Side-chain changes in a minibinder against an NADH:flavin oxidoreductase domain

The target is an NADH:flavin oxidoreductase/NADH oxidase N-terminal domain-containing protein from Spirurina, possibly represented here by a single domain.

Target sequence: MLATYDKNDMKKSGIPTRELINLYEKFADGGFGTIVTGCIIINGKDIEAPGNVIIDKELDSEERRNAFKEWTQCAKRSGSIIIAQLFHPGKYAADLPHKTDFNINKLTRKQVGELINEYAYAASYAQQCGFNGVEISCTYFFALGQLISSDNIRNDEFGGKLENRAKILFKIIQAIRYQFSENFFI

Starting binder, 89 residues: HKLTLDQLDFKLIVAAIKLTDHLKEQAGDSKDLFSFSVPIPQKDKGFMIVLHFETPPSKEFKKNFDEKSKKIIKEMKDLQDRMIEVAKQ

Modelled complex:
């Protein structure tokens, strides 16, 4: 949790700091072959706490992108690979003015689609910034873990039955793989 | 009998969620014994399922998983092997 935070300007928040970059440089110099980051927020409206790293299309800037690139360059310089862990806190997001009213059984189908797109954008951004891949956390308490769990009693194609709940994760994975394929062949 | 990579992917995801549901039912008062994550390398056609336990499980804890849990885990391993074979295409 070593990213910037400005409660009055989220475009200045969630940017990797020098301290974060130095920490991961030390991990790489310590001989770890694969490094998985802490949780990276995929929607700046829904952070876990101040100091979270954030990838969000609405918050992108040259400063942010350069910080992410420096992070991966320093983490990889000793031969390590670095994987970005993507995360949405769901209803456990900090109580900020713009936070999503996150109730898995009341999210619209459009909001579920937006969540899928947020994962896909963040994965593409991570790849472009030098991450060797992403990891999707399915921890029960948070957004995706709740959506795939039996607590999801939605009556649409995204809930209730096991196959319907699985569809959300399947679509996220496919969207990410599509983004990786597109960037790879450019 | 021949499954596409997309069909194998979906079956693996279903199995992972089925295991999660089953283990949650087994947990009683201990609520977060299990989660999983999905690493997706940028260069590979596949993905992986990595199982995580809230408390590092002992060998005794793993052995106390019931027969249904063992069957699901075996199914997941078999699916991953088939995905690797298809990905070599």
């Amino acid at each position: 949790m070593l990213a910037t935070y400005d409660k009055n300007d989220m475009k200045k928040s969630g940017i990797p700091t020098r301290e974060l970059i130095n920490l991961y440089e030390k991990f790489a110099d310590g001989g770890f072959g694969t490094i998985v980051t802490g949780c990276i927020i995929i929607n700046g409206k829904d952070i876990e706490a101040p100091g979270n790293v954030i990838i969000d299309k609405e918050l992108d800037s040259e400063e942010r992108r350069n910080a992410f690139k420096e992070w991966t360059q320093c983490a990889k310089r000793s031969g390590s690979i670095i994987i970005a862990q993507l995360f949405h806190p769901g209803k456990y997001a900090a109580d900020l003015p713009h936070k999503t009213d996150f109730n898995i059984n009341k999210l619209t189908r459009k909001q579920v689609g937006e969540l899928i797109n947020e994962y896909a954008y963040a994965a593409s951004y991570a790849q472009q910034c030098g991450f060797n891949g992403v990891e999707i956390s399915c921890t029960y308490f948070f957004a995706l873990g709740q959506l795939i769990s039996s607590d999801n009693i939605r009556n649409d194609e995204f809930g209730g039955k096991l196959e319907n709940r699985a569809k959300i994760l399947f679509k996220i994975i496919q969207a990410i793989r599509y983004q990786f394929s597109e960037n790879f062949f450019i | 009998h021949k499954l596409t990579l997309d069909q194998l992917d979906f079956k693996l995801i279903v199995a992972a969620i089925k295991l999660t549901d089953h283990l949650k039912e087994q947990a009683g008062d201990s609520k977060d014994l299990f989660s999983f994550s999905v690493p997706i390398p940028q260069k590979d056609k596949g993905f992986m399922i990595v199982l995580h336990f809230e408390t590092p499980p002992s060998k005794e804890f793993k052995k106390n998983f019931d027969e249904k849990s063992k069957k699901i885990i075996k199914e997941m391993k078999d699916l991953q092997d088939r995905m690797i074979e298809v990905a070599k295409q």

The site combines a helical face of the target, from Leu162 to Phe180, with the strand from Val134 to Ser137 and its flanking loops. The starting binder lays its first helix along that face, while its first strand and the following loop form backbone hydrogen bonds with target Val134, Ile136 and Cys138. All structures and binding effects are computed estimates, and none has been measured. Changes refer to the binder, and each is compared with the working design, the best so far.

Design 1. M48P alters a binder loop methionine that has no stable contact with the target. Predicted binding is improved, and this becomes the working design. The binder repositions, with Pro48 against target Asn132 and Gly133 and its backbone hydrogen-bonded to Val134. Binder Asp6 gains a salt bridge to target Arg177, while binder Phe36 loses its backbone bond to target Cys138. A more conformationally restricted residue may favor this new arrangement along the target strand.

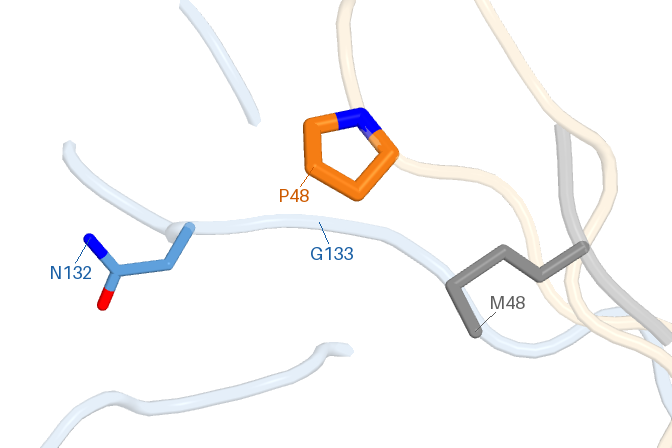
M48P near target Asn132 and Gly133, with the old binder overlaid on the new pose, the old side chain gray, the new one orange and target residues blue. These views use one predicted model apiece and draw its polar contacts as dashes; the text follows the consensus of the predictions, so the two can differ.

Design 2. E54Q removes the charge from a glutamate in the binder's second strand that touches and hydrogen-bonds to target Thr139. Predicted binding is unchanged, so the working design stands. Gln54 stays against Thr139 without that hydrogen bond, and its backbone bonds to target Tyr140. The charge appears dispensable.

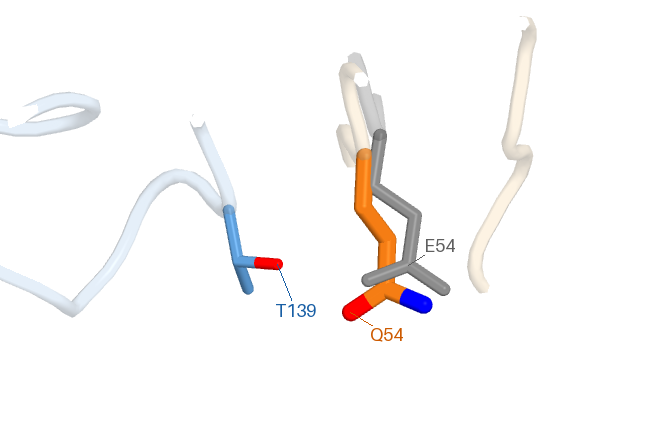
E54Q beside target Thr139.

Design 3. D9E+I49L changes an aspartate in the first helix, which touches target Phe170 and pairs with Arg177, and a second-strand isoleucine lying against target Val134, Ile173 and Ile176. Predicted affinity holds level, and neither change is kept. Glu9 preserves the aspartate's contacts and adds a hydrogen bond to target Gln174, while Leu49 retains only Ile176. Binder Asp6 loses its bonds to target Arg177 and Tyr178, so gains and losses may cancel.

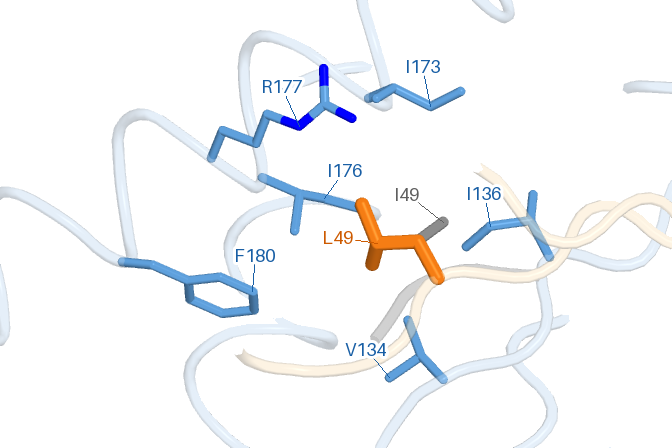
I49L among target Val134, Ile173 and Ile176.

Design 4. E54L puts a nonpolar side chain in place of the glutamate bonded to target Thr139. The design is predicted to bind about equally well and is set aside. Like glutamine, Leu54 touches Thr139 and forms a backbone bond with target Tyr140, suggesting little need for a polar group here.

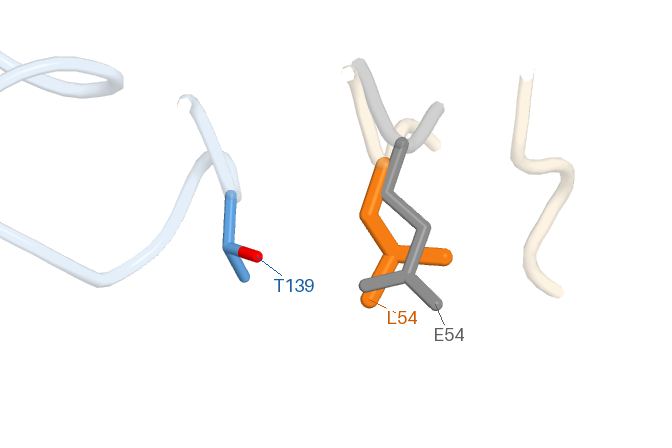
E54L next to target Thr139.

Design 5. F10M+I40A replaces a helix phenylalanine resting on target Glu163 and Phe170 and a loop isoleucine touching target Ile173. Predicted affinity falls sharply, and the pair is dropped. Met10 keeps both contacts and adds target Ala166, but Ala40 has no lasting contact. Hydrogen bonds from binder Asp6 and Gln42 to target Tyr178 and Arg177, respectively, also disappear. Losing the aromatic ring or the isoleucine's shape could be responsible; the two effects cannot be separated.

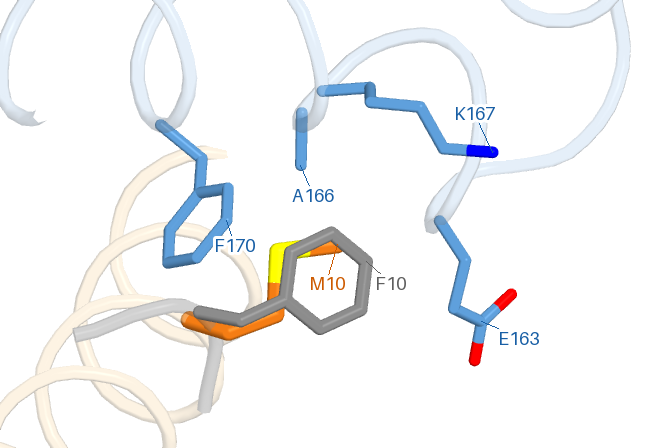
F10M with target Glu163, Ala166 and Phe170.

Design 6. D21E lengthens the acidic helix residue that forms a salt bridge with target Arg165. There is no appreciable change in predicted binding, and aspartate stays. Glu21 makes the same bridge, probably because the flexible arginine accommodates either length.

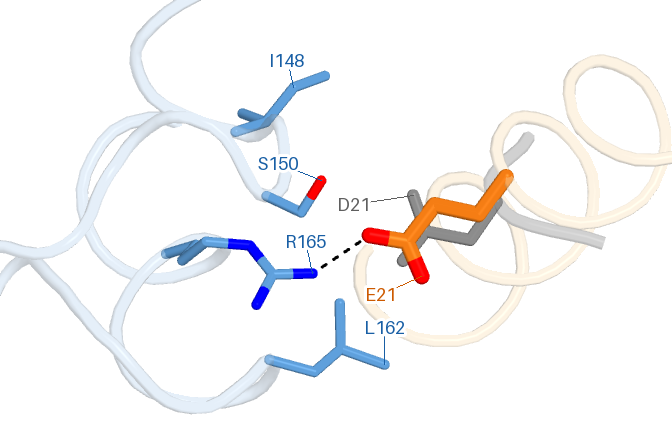
D21E and target Arg165.

Design 7. D9L+V50W changes the aspartate beside target Phe170 and Arg177, and a second-strand valine that meets target Val134 and Ile136 through backbone hydrogen bonds. The design is predicted to bind better and becomes the working design, joining both changes to M48P. Leu9 gives up the salt bridge but lies against target Phe170 and Ile173. Trp50 keeps the backbone bonds and extends over target Ile83 and Glu135, and binder Ser37 gains a hydrogen bond to Glu135. Both new side chains plausibly bury more nonpolar surface, though neither can be credited individually.

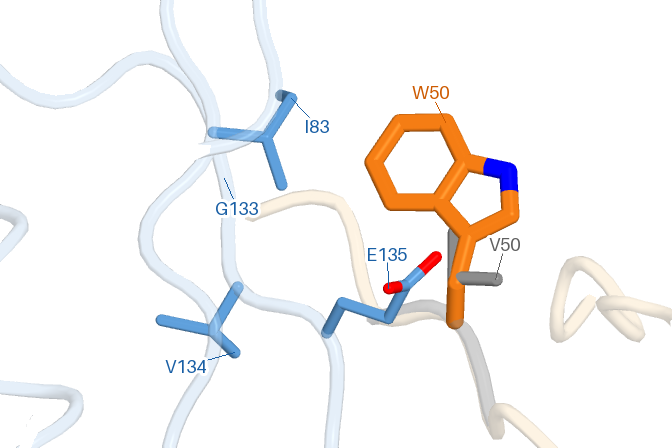
V50W with target Ile83, Val134 and Glu135.

Design 8. I17V+E75K shortens a first-helix isoleucine touching target Ile148, Leu162 and Ala166, and reverses a charge in the second helix that has no regular target partner. Predicted binding is unchanged, and neither is adopted. Val17 reaches the same residues, while Lys75 also makes no lasting contact. The nonpolar patch seems to accept a slightly smaller side chain.

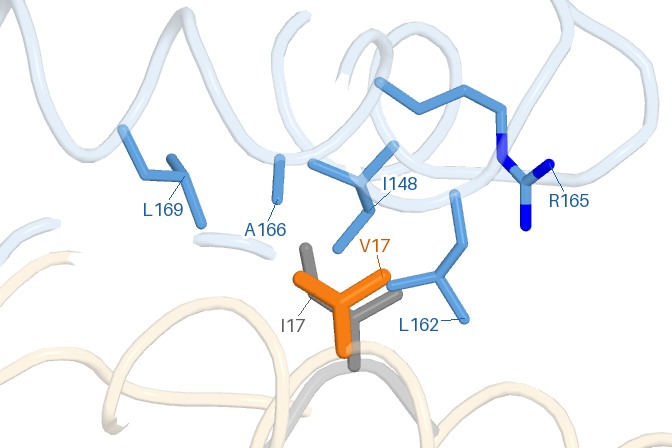
I17V facing target Ile148, Leu162 and Ala166.

Design 9. L51N places a polar amide at a second-strand leucine that sits against target Ile136 and Ile173. Predicted binding is greatly reduced, so leucine is retained. Asn51 finds no stable contact, the binder shifts, and its Lys24 loses hold of target Tyr140. Leucine probably fills a hydrophobic space between the target's strand and helix, where an amide would lack hydrogen-bond partners.

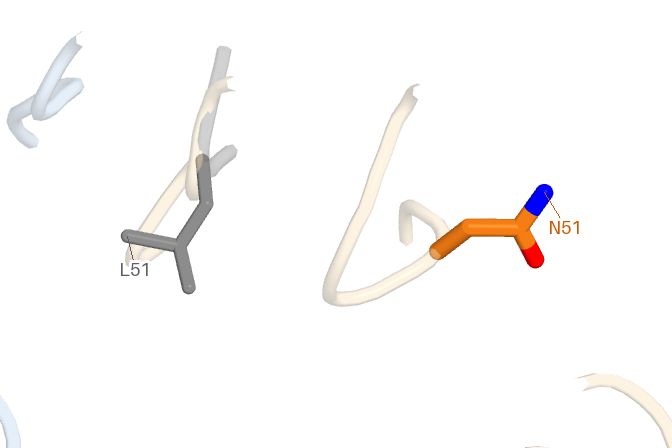
L51N with the old binder overlaid on the new pose and no target residue close enough to draw.

Design 10. F47L removes a loop aromatic ring that contacts target Gln127, Phe131, Asn132, Gly133, Val134 and Phe180. Predicted affinity stays about the same, and the change is not kept. Leu47 loses Phe131 and Asn132 but reaches target Ala123. An aliphatic side chain apparently fills this recess adequately.

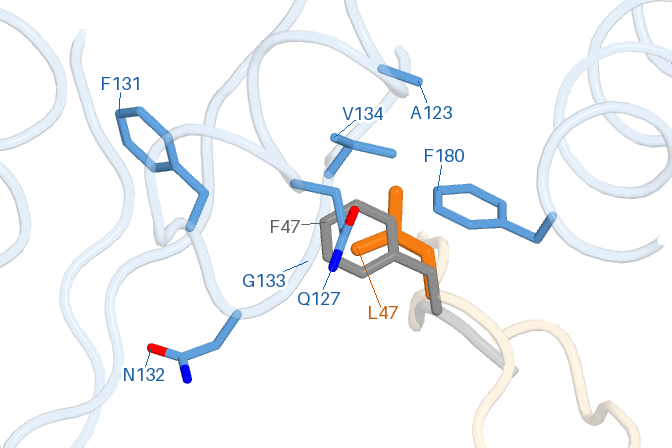
F47L among target Ala123, Gln127, Val134 and Phe180.

Design 11. F47L+E75K combines replacement of that ring, near target Val134 and Phe180, with the charge reversal away from the interface. The working design remains, as predicted binding is again unchanged. Leu47 makes the same contacts as in design 10 and Lys75 engages nothing steadily, consistent with position 75 contributing little.

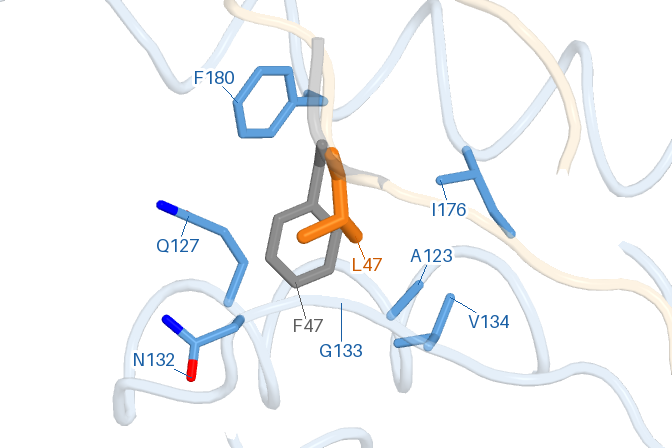
F47L with target Gln127, Gly133, Val134 and Phe180.

Design 12. I17V+F47L shrinks both the isoleucine beside target Leu162 and the phenylalanine beside target Phe180. The design is predicted to bind neither better nor worse and is not carried forward. Val17 keeps its partners, while Leu47 touches target Ala123, Gln127, Gly133 and Val134 but no longer Phe180. Binder Asp6 also loses its bridge to target Arg177. The remaining nonpolar packing seems sufficient.

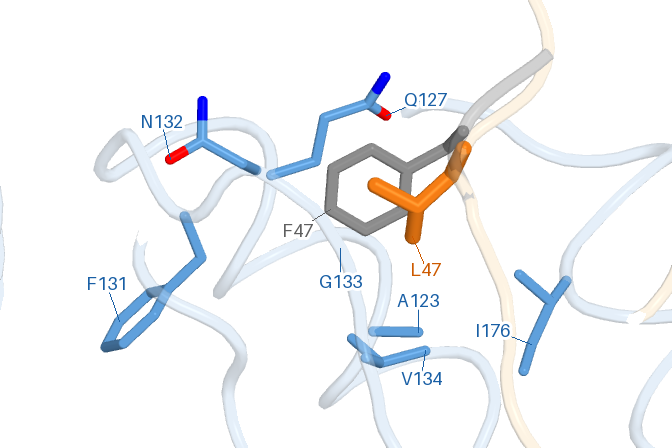
F47L near target Ala123, Gln127 and Val134.

Design 13. I17V alone trims the side chain facing target Ile148, Leu162 and Ala166. Predicted affinity is essentially level, and isoleucine stays. Val17 again maintains these contacts, although binder Phe10 loses Ala166. Isoleucine's extra carbon appears to add little.

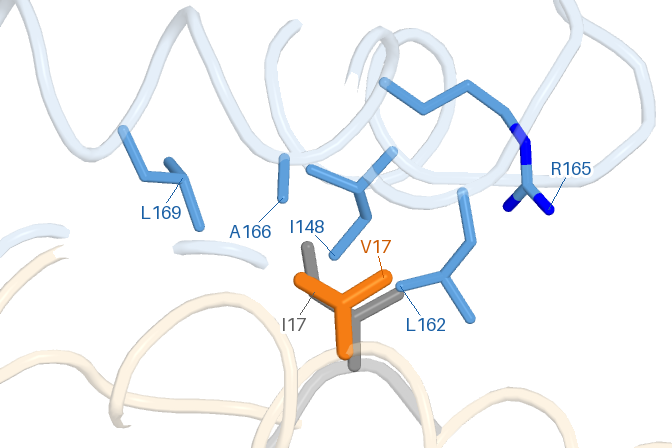
I17V against target Ile148, Leu162 and Ala166.

Design 14. I13V+V14Y changes neighbors in the first helix: an isoleucine touching target Ala166, Leu169 and Phe170, and a valine touching target Leu162. The design is predicted to bind worse and is discarded. Val13 no longer reaches Phe170, while Tyr14 keeps Leu162 and adds target Glu163. Thinner packing at position 13 or awkward bulk at position 14 could each explain the decline.

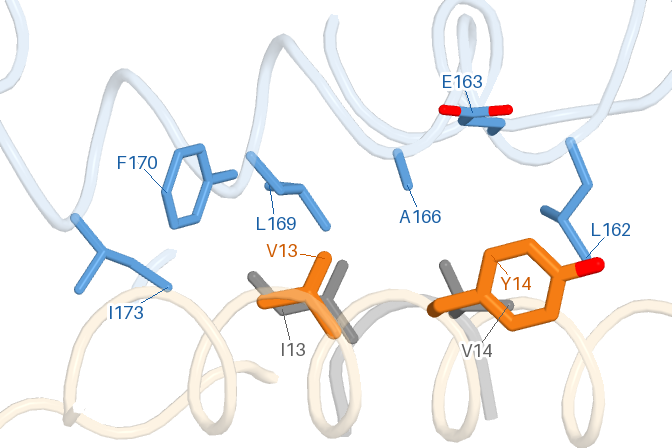
I13V+V14Y along target Leu162, Glu163, Ala166, Leu169 and Phe170.

Design 15. D6P replaces an aspartate near the start of the first helix that touches target Phe170, hydrogen-bonds to Gln174 and forms a salt bridge with Arg177. Predicted binding is unchanged, leaving the working design in place. Pro6 rests against target Phe170 and Phe185, and Arg177 picks up contacts with binder Ile40 and Ile49. Proline is often tolerated in a helix's first turn, and the new packing may offset the lost polar bonds.

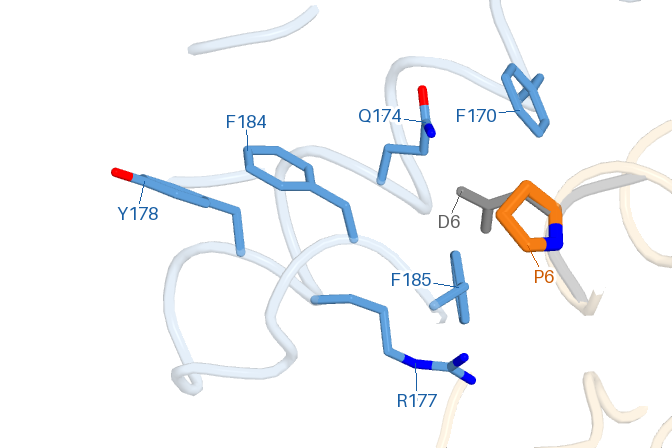
D6P near target Phe170, Gln174, Arg177 and Phe185.

Design 16. L51K introduces a positive charge at the leucine between target Ile136 and Ile173. Predicted affinity drops steeply, and the change is rejected. The binder moves, Lys51 only grazes target Ile136 and Cys138, and binder Asp6 loses its bridge to target Arg177. Together with the asparagine result, this suggests that the position needs a hydrophobic side chain, since burying a charge or an unpaired polar group is costly.

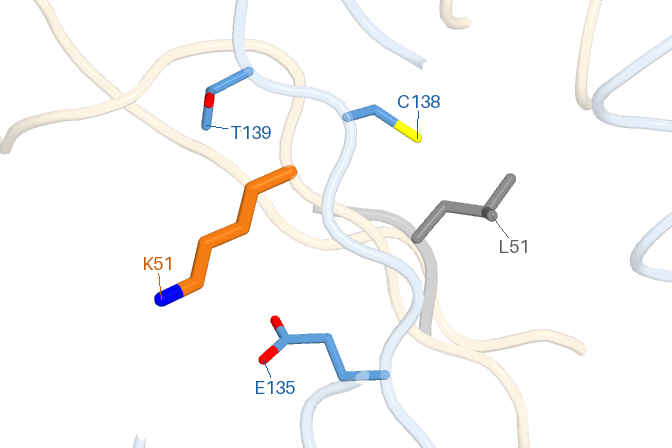
L51K near target Glu135, Cys138 and Thr139, with the old binder overlaid on the new pose.

Design 17. I40M+P41Q alters the loop isoleucine touching target Ile173 and the adjacent proline, whose backbone hydrogen-bonds to target Arg177. Predicted binding is reduced, so neither change is kept. Met40 still meets Ile173, and Gln41 both touches and hydrogen-bonds to Arg177, so the contacts do not explain the loss. Exchanging a branched residue and a proline for flexible ones may loosen the loop.

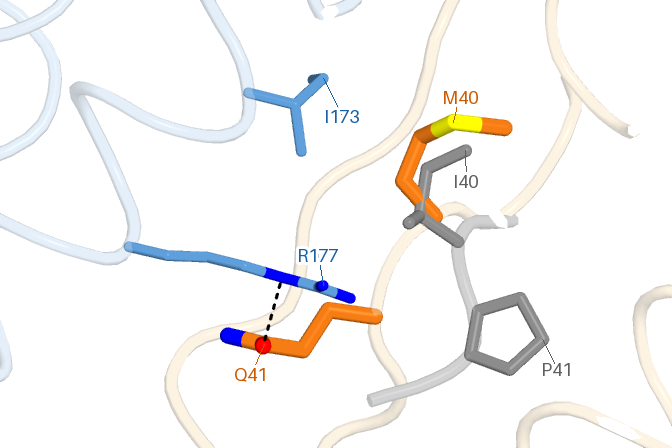
I40M+P41Q beside target Ile173 and Arg177.

Design 18. P48I replaces the loop proline that touches target Gly133 and forms a backbone bond with Val134. The design is predicted to bind about as well, and proline stays. Ile48 keeps that bond, adds another with target Asn132 and touches target Ile83, while binder Ile49 loses target Ile173. Proline is thus not uniquely suitable, perhaps because branched isoleucine also restricts the backbone.

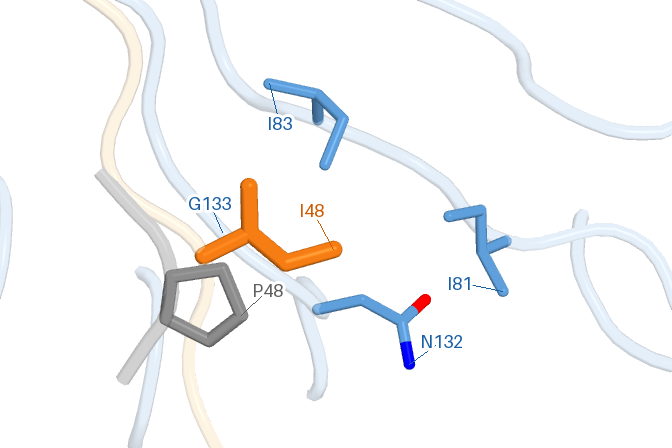
P48I with target Ile83, Asn132 and Gly133.

The best design overall is design 7, carrying D9L+M48P+V50W. It is predicted to bind far better than the starting binder, and its interface is modelled with confidence.

Final binder sequence: HKLTLDQLLFKLIVAAIKLTDHLKEQAGDSKDLFSFSVPIPQKDKGFPIWLHFETPPSKEFKKNFDEKSKKIIKEMKDLQDRMIEVAKQ

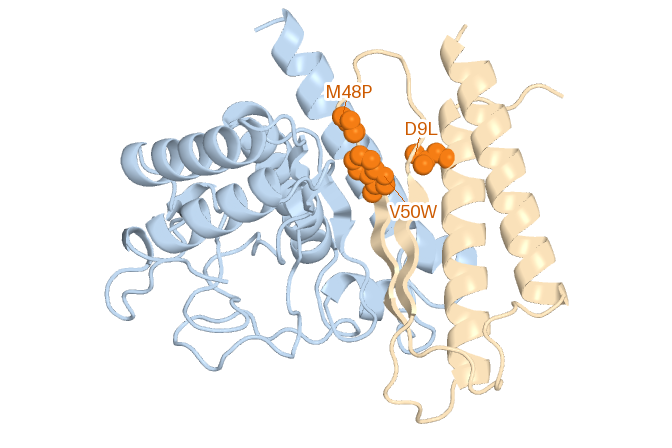
The final complex, with the target pale blue, the binder pale orange and the side chains that differ from the start as orange spheres.

The predictions favor a binder that pairs with the target's strand while covering the neighboring helix with nonpolar side chains. Binder Pro48, Trp50 and His52 supply backbone bonds to target Val134, Ile136 and Cys138, with proline or isoleucine suitable at position 48. The clearest preference is for hydrophobic Leu51 between target Ile136 and Ile173, flanked by binder Ile49 and Phe53. Along the binder helix, Leu9, Phe10, Ile13, Val14 and Ile17 cover the target from Leu162 to Ile173. Leu9 and the large aromatic Trp50 are favored as a pair.

There is latitude elsewhere in the binder. Position 17 accepts isoleucine or valine, position 47 phenylalanine or leucine, and position 21 either acid opposite target Arg165. Position 54 tolerates acidic, amide or nonpolar side chains, and position 6 can trade its salt bridge for proline packing. The predictions argue most directly against polar or charged residues at position 51. They also disfavor F10M+I40A, I13V+V14Y and I40M+P41Q, which supports keeping the original residues at those positions, although their individual contributions remain unresolved.